Mutational analysis of a nanobody designed against a DUF6966 protein

The binder covers a mostly helical surface of a DUF6966 domain-containing protein from Enterobacteriaceae, where acidic and basic side chains surround a few exposed leucines. The binder is a 118-residue nanobody, and each chain is numbered sequentially rather than by an antibody scheme. All structures and binding changes described here are computational predictions, not experimental observations.

Target sequence: MKNDVRKLIADIVKILRENDEGYWADIFEKHSVELNYNYDECLYKLRGLYGGMGSFNDLVLHRSGMPLKDENNELDLLRKELYRLIK

Starting nanobody: QVQLVETGGGLVQAGGSLRLSCATSGFTFSNYRMGWYRQAPGKERELVASINDEGRGLYADSVKGRFTISRDNAKNTISLEMNSLKPDDTAVYYCNIISSRSPIGRNWGQGTQVTVSS

Co-folded model of the target and the binder:
């Protein structure tokens, strides 16, 4: 469970950095470090990222102002699986 | 020359199983996230499973629990084990990298037809 969450966050950070989402990547990377110290607190913070308009759940990856297709499909799989593990 | 060759499709009864394989060449396979896509007649191609460079699989809700993606970096292959097949799984199945940034991803194989009869 904890190891799966850590690995999934690492995948999320990678795709975010590759697609110009440094702000979101920094947030997840910080949580990745925190998992080793404060697992339950980290889960609470991660759940908070999925709420509301403009949240992680609404994020769309772009290139040159155009929405990407394949990368967003992968991000959809990643964020759904992370939510399943942390809810 | 980038090549992606999908095999293993066929006709199967609902509830049956198939194992698809994708042989790749012409690029450094181990560097890429890979996906299995499917395209039913009149529909857009959809990503149904992905696998990262370390072998962790992710799945669309429609196939989760029934399909298993795997990779063998030594053989430059990915596979899709499909169990509990449904008529809605009928499609041509394709493999590719998951990146529109790389010209490698513009190369598509012929796909392999999966037909699930009721």
């Amino acid at each position: 469970m904890k190891n799966d969450v850590r690995k999934l966050i690492a995948d999320i950070v990678k795709i975010l950095r590759e697609n110009d989402e440094g702000y979101w990547a920094d947030i997840f990377e910080k949580h990745s470090v925190e998992l080793n110290y404060n697992y339950d607190e980290c889960l609470y913070k991660l759940r908070g990222l999925y709420g509301g308009m403009g949240s992680f759940n609404d994020l769309v990856l772009h290139r040159s102002g155009m929405p990407l297709k394949d990368e967003n499909n992968e991000l959809d799989l990643l964020r759904k699986e992370l939510y399943r593990l942390i809810k | 020359q980038v090549q992606l060759v999908e095999t293993g499709g066929g006709l199967v009864q609902a509830g049956g199983s198939l194992r698809l394989s994708c042989a790749t060449s012409g690029f450094t396979f181990s560097n890429y996230r890979m996906g299995w896509y499917r395209q039913a007649p009149g529909k857009e191609r959809e990503l149904v499973a992905s696998i990262n460079d370390e072998g962790r699989g992710l799945y669309a809700d429609s196939v989760k629990g029934r399909f298993t993606i795997s990779r063998d970096n030594a053989k430059n292959t990915i596979s899709l084990e499909m169990n509990s097949l449904k008529p809605d799984d009928t499609a041509v199945y394709y493999c590719n990298i998951i990146s529109s940034r790389s010209p490698i991803g513009r190369n598509w194989g012929q796909g392999t037809q999966v037909t699930v009869s009721s």

In the starting model, CDR1 reaches target Glu18 and Glu74, CDR2 spans target Asp11, Lys14, Leu77 and Leu78, and CDR3 lies beside target Asp70 and Glu71. Each variant is made from, and compared with, the running best, initially the starting nanobody.

With R33E, S50F and S100D, the binder is predicted to bind less tightly. Beforehand, binder Arg33 in CDR1 forms a salt bridge with target Glu18, while Ser50 in CDR2 and Ser100 in CDR3 hydrogen-bond to target Glu74 and Glu71, respectively. The variant cannot be placed reliably. Two new carboxylates facing an acidic surface may be repelled, but no mutation is isolated.

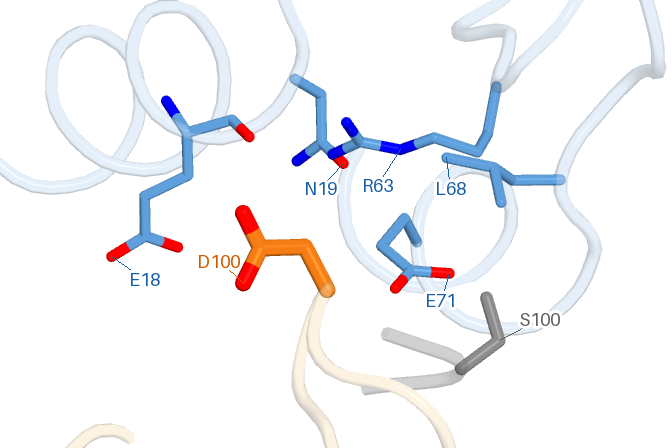
S100D overlaid on the earlier pose, with the old side chain gray, the new one orange and target residues, including Arg63 and Glu71, blue. These views use one predicted model apiece and draw its polar contacts as dashes; only those that persist from model to model count as bonds in the text.

D53T is a probable impairment to predicted binding. Binder Asp53 in CDR2 pairs with target Lys14, and neutral threonine cannot supply that attraction. The new pose is uncertain, so the value of a negative charge here is an inference.

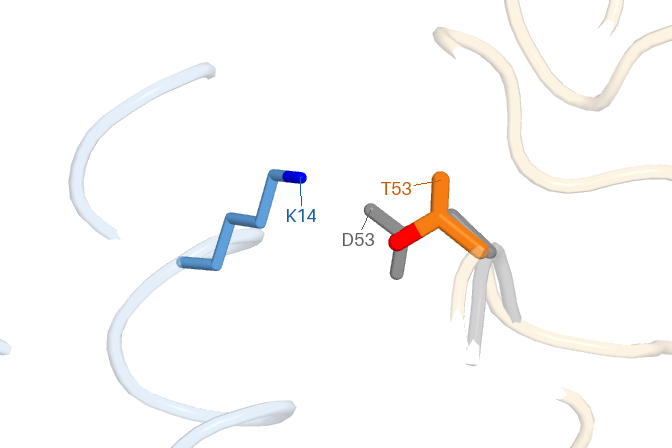
D53T beside target Lys14.

Should Y59V be adopted, the target is expected to be held about equally tightly. Tyrosine and valine at this CDR2 position both only graze target Leu77, which may explain the tolerance. Elsewhere, binder Arg33 trades packing on target Ile15 for a salt bridge with Glu74, and binder Ser50 loses its hydrogen bond. The mutation is not kept.

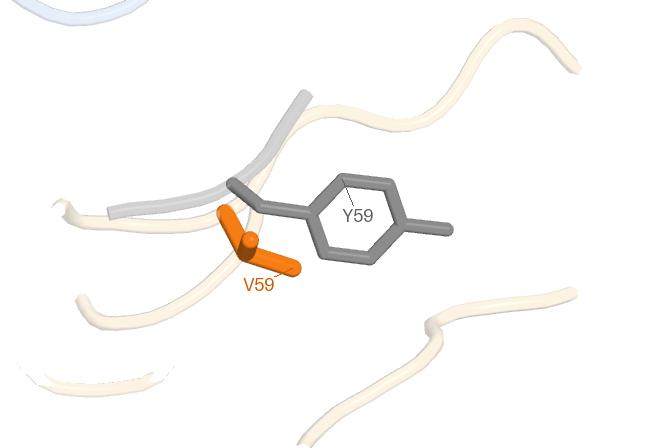
Y59V, with no target residue close enough to be drawn.

For D53W, R56G and S99L, predicted affinity is greatly diminished versus the running best. The CDR2 mutations remove the side chains that form salt bridges with target Lys14 and Asp11, while binder Ser99 in CDR3 originally just brushes target Asp70 and Glu71. No dependable pose emerges, and the loss cannot be divided among the three.

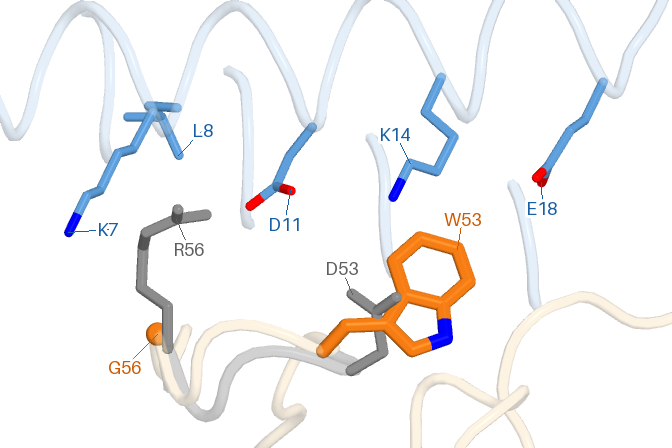
D53W and R56G overlaid on the earlier pose, near target Lys7, Asp11 and Lys14.

With R33Q, N52P and R101Y, the modelled binder appears to bind far less tightly. In the running best, binder Arg33 pairs with target Glu18, Asn52 in CDR2 hydrogen-bonds to target Asp11, and Arg101 in CDR3 bonds to the backbone of target Glu18. The new contacts are unresolved. Losing two positive charges could contribute, as could a proline that constrains CDR2.

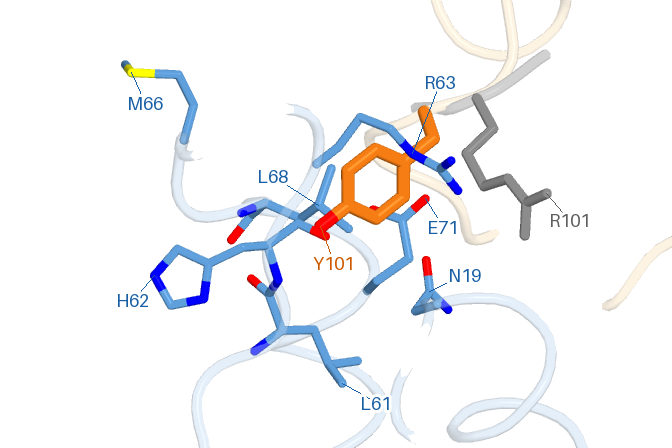
R101Y overlaid on the earlier pose, near target Asn19, Arg63 and Glu71.

D53S, L58M and I98L together are a large impairment in the prediction. Besides removing the charge opposite target Lys14, they alter two packing residues: binder Leu58 in CDR2 rests on target Leu77, Leu78 and Glu81, and Ile98 in CDR3 on target Asp70 and Glu74. Without a reliable pose, it is unclear whether the two conservative exchanges add to the loss.

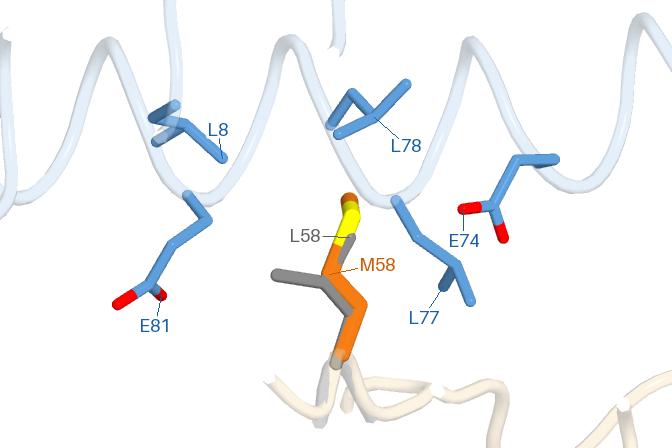
L58M overlaid on the earlier pose, near target Leu77, Leu78 and Glu81.

Should R56Q be adopted, the predicted hold on the target stays about the same. Glutamine at this CDR2 position still lies against target Lys7 but gives up the salt bridge with Asp11, and binder Arg33 loses contact with target Ile15. The bridge therefore seems dispensable. The starting nanobody remains the running best.

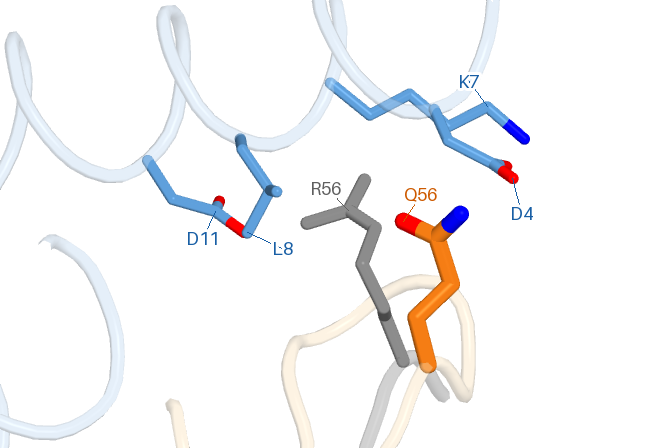
R56Q near target Lys7 and Asp11.

For R33F, computed affinity falls far below that of the running best. Binder Arg33 lies against target Ile15 and Glu74 while pairing with Glu18. The variant has no trustworthy pose, but this single mutation suggests that an uncharged, rigid ring is a poor substitute for a flexible cation between two glutamates.

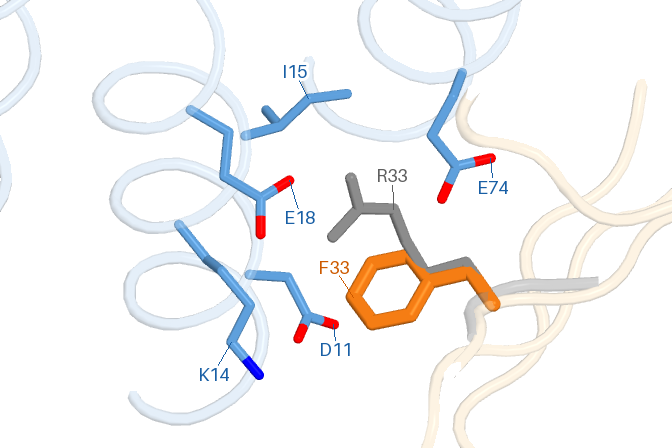
R33F overlaid on the earlier pose, near target Ile15, Glu18 and Glu74.

With N52D, Y59K and I98N, the binder is predicted to bind much less tightly. N52D puts a negative charge where the binder hydrogen-bonds to target Asp11, I98N makes a packing side chain polar, and Y59K alters a marginal contact. Repulsion and lost packing are plausible causes, although the variant's placement is too uncertain to confirm either.

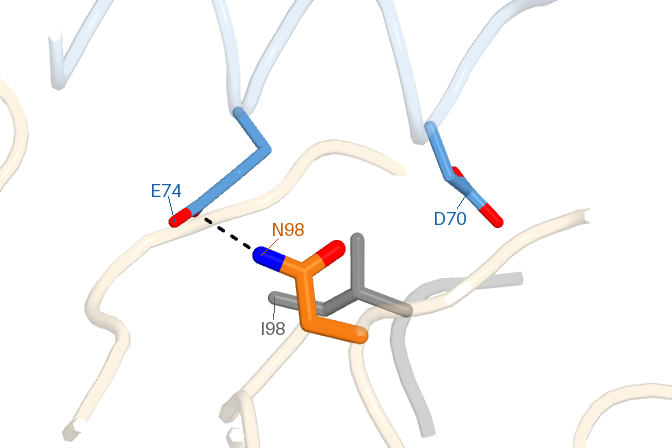
I98N beside target Asp70 and Glu74.

S50N, Y59S and S100Y amount to a probable impairment of modelled binding. Binder Tyr59 makes little contact, whereas the two serines hydrogen-bond to target Glu74 and Glu71. Larger side chains may not reproduce those short-range bonds, but no reliable structure shows what they do instead.

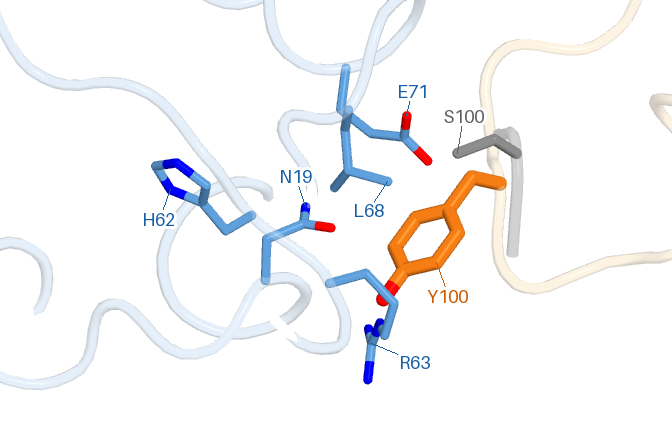
S100Y overlaid on the earlier pose, near target Arg63, Leu68 and Glu71.

Should R33K, S50L and D53E be adopted, the target is expected to be held more tightly. Binder Lys33 forms a salt bridge with target Glu74 in place of the arginine's bridge with Glu18, although it sits near the like charge of target Lys14. Binder Leu50 exchanges a hydrogen bond for packing against target Glu74 and Leu77, and Glu53 keeps its negative charge but scarcely reaches target Lys14.

In CDR3, Ser100 gains hydrogen bonds to target Asp70, and Arg101 gains one to target Asn19. Some CDR3 packing is lost, as is the salt bridge from framework Glu44 to target Lys69. Added nonpolar contact may help, but this variant alone does not separate the three mutations. All are carried forward as the new running best.

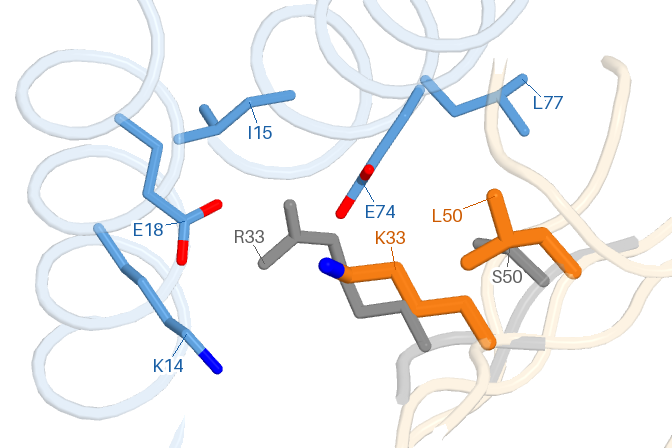
R33K and S50L near target Lys14, Glu18, Glu74 and Leu77.

For S100H, predicted affinity is diminished versus the running best. Histidine lies against target Glu71 and keeps one hydrogen bond to it, but loses the serine's backbone-mediated bonds with Asp70 and Glu71. Framework salt bridges and nearby packing also rearrange. The small serine probably lets CDR3 approach closely enough to make the fuller network.

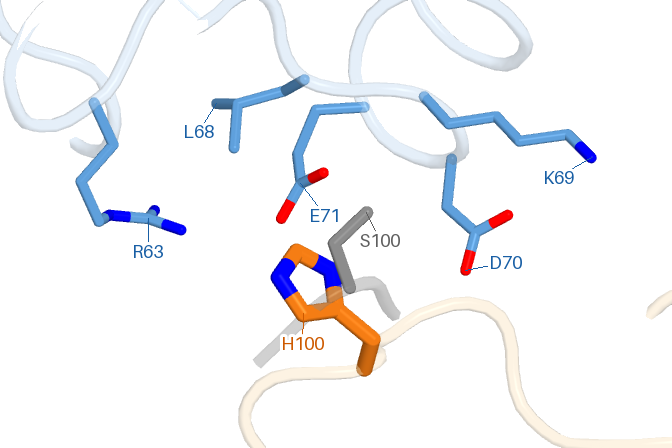
S100H near target Lys69, Asp70 and Glu71.

With S99R, the binder appears in the computation to bind far less tightly. In the running best, the backbone of binder Ser99 hydrogen-bonds to target Asp70. Arginine might seem suited to this acidic patch, yet it yields no credible pose. Its bulk may disturb the close fit of the loop.

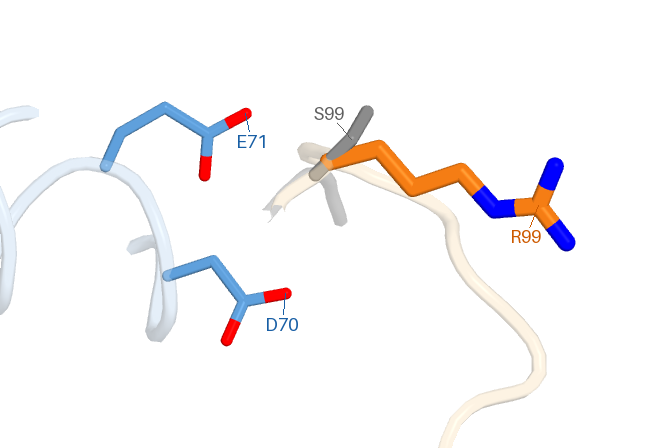
S99R beside target Asp70 and Glu71.

K33A, S100G and R101K are a large predicted impairment. They remove the charge that pairs with target Glu74 and the hydroxyl that bonds near Asp70 and Glu71, and they replace the guanidinium beside target Glu18 and Asn19. The variant cannot be positioned with confidence, and any of these changes could contribute.

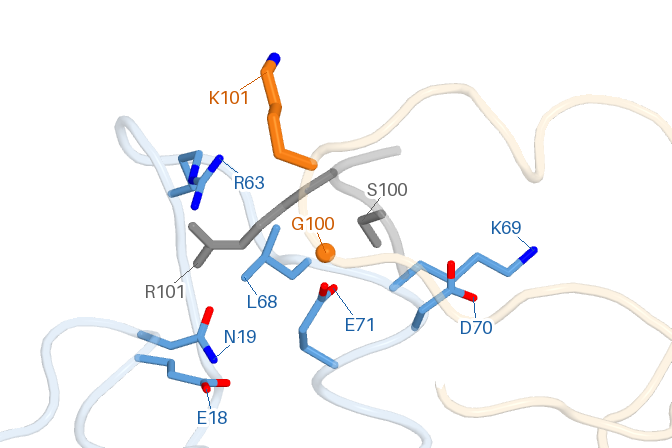
R101K and S100G overlaid on the earlier pose, near target Glu18, Asn19, Asp70 and Glu71.

Should L50S be adopted, the target is predicted to be held more weakly. The restored serine hydrogen-bonds to target Glu74 again but gives up the packing on Glu74 and Leu77. Binder Lys33 also loses its contacts with target Glu74, and Ser100 a bond to target Asp70, although binder Glu53 gains a salt bridge with target Lys14. This reversion isolates Leu50 as a contributor, perhaps through both its own packing and support of Lys33, and the leucine stays.

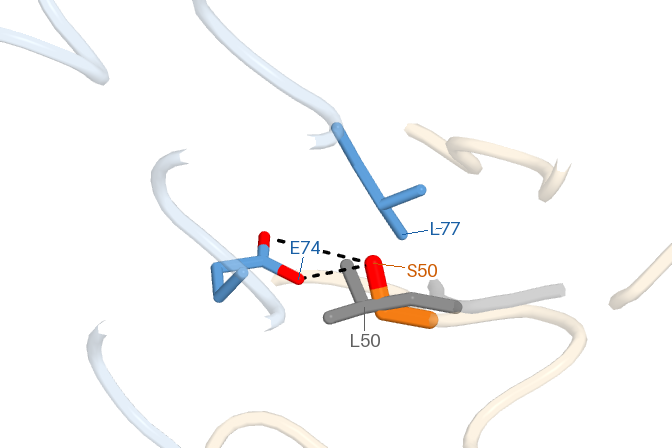
L50S beside target Glu74 and Leu77.

For L50F, modelled affinity is sharply diminished versus the running best. Phenylalanine is hydrophobic like the leucine that rests on target Glu74 and Leu77, but it is larger and less adaptable. With no dependable pose to inspect, the likely reading is that the site has too little room for the ring.

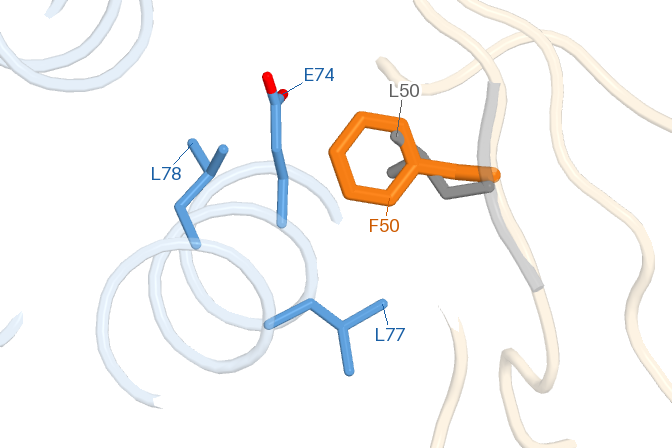
L50F near target Glu74, Leu77 and Leu78.

With L58Y, the binder is predicted to bind more tightly. Tyrosine keeps the leucine's contacts with target Leu77, Leu78 and Glu81, extends the packing to Leu8 and Asp11, and hydrogen-bonds to Asp11. Binder Glu53 also gains a salt bridge with target Lys14. A ring tipped with a hydroxyl seems well matched to a leucine patch with an acidic rim, and this variant becomes the running best.

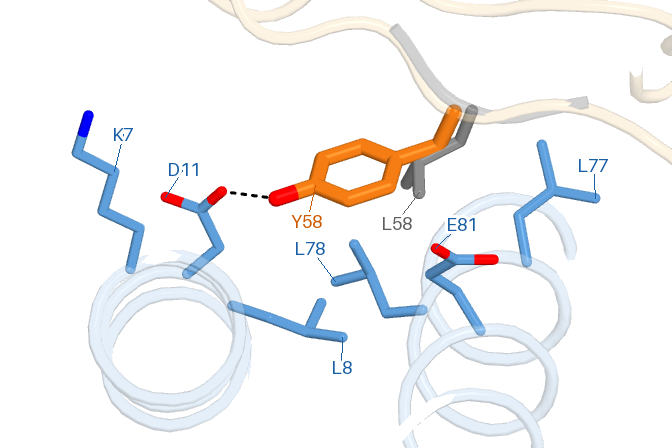
L58Y among target Leu8, Asp11, Leu77, Leu78 and Glu81.

L50H, Y59W and R101E are a severe impairment to computed binding. They put a polar ring in place of binder Leu50, enlarge a peripheral residue, and reverse the charge of the arginine that bonds to target Glu18 and Asn19. Glutamate might favor nearby target Arg63, but its side chain cannot donate hydrogen bonds. The pose and the individual effects are unresolved, and the mutations are not kept.

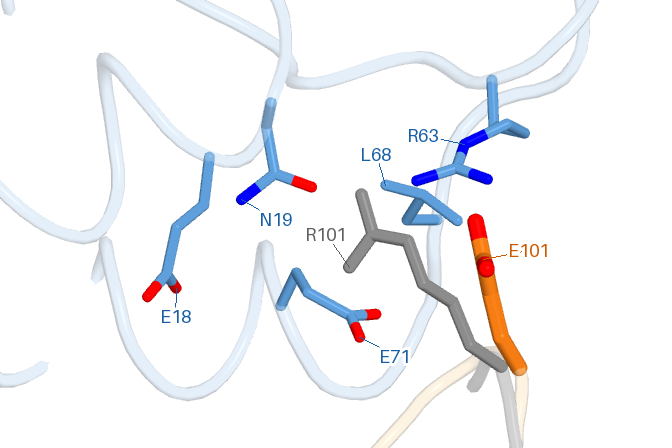
R101E overlaid on the earlier pose, near target Glu18, Asn19 and Arg63.

The best design overall carries R33K, S50L, D53E and L58Y. It is predicted to bind far better than the starting nanobody, and its interface is modelled with moderate confidence.

Final nanobody: QVQLVETGGGLVQAGGSLRLSCATSGFTFSNYKMGWYRQAPGKERELVALINEEGRGYYADSVKGRFTISRDNAKNTISLEMNSLKPDDTAVYYCNIISSRSPIGRNWGQGTQVTVSS

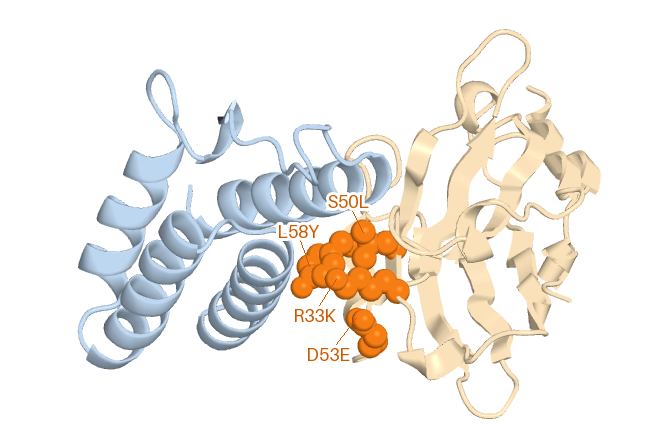
The final complex, with the target pale blue, the binder pale orange and the side chains that differ from the start as orange spheres.

On this target, the predictions favor a fitted nonpolar center flanked by complementary charges. The center comes from CDR2, with a medium-sized aliphatic side chain, leucine, at binder position 50 against target Glu74 and Leu77, and a tyrosine at position 58 reaching from the target's leucines to Asp11. Around it, they favor a flexible cation at position 33, where the final lysine pairs with both target Glu18 and Glu74, and an acidic residue at position 53 facing target Lys14. In CDR3, small serines at positions 99 and 100 suit the close approach to target Asp70 and Glu71. Binder Asn52, Ile98 and Arg101 also contact the target, but they change only in combinations, so their individual requirements are less certain.

Binder positions 56 and 59 each tolerate a substitution in the starting background. The predictions disfavor phenylalanine at positions 33 and 50, a return to serine at 50, loss of the negative charge at 53, and bulky side chains at 99 or 100, even when the added charge looks complementary to the target.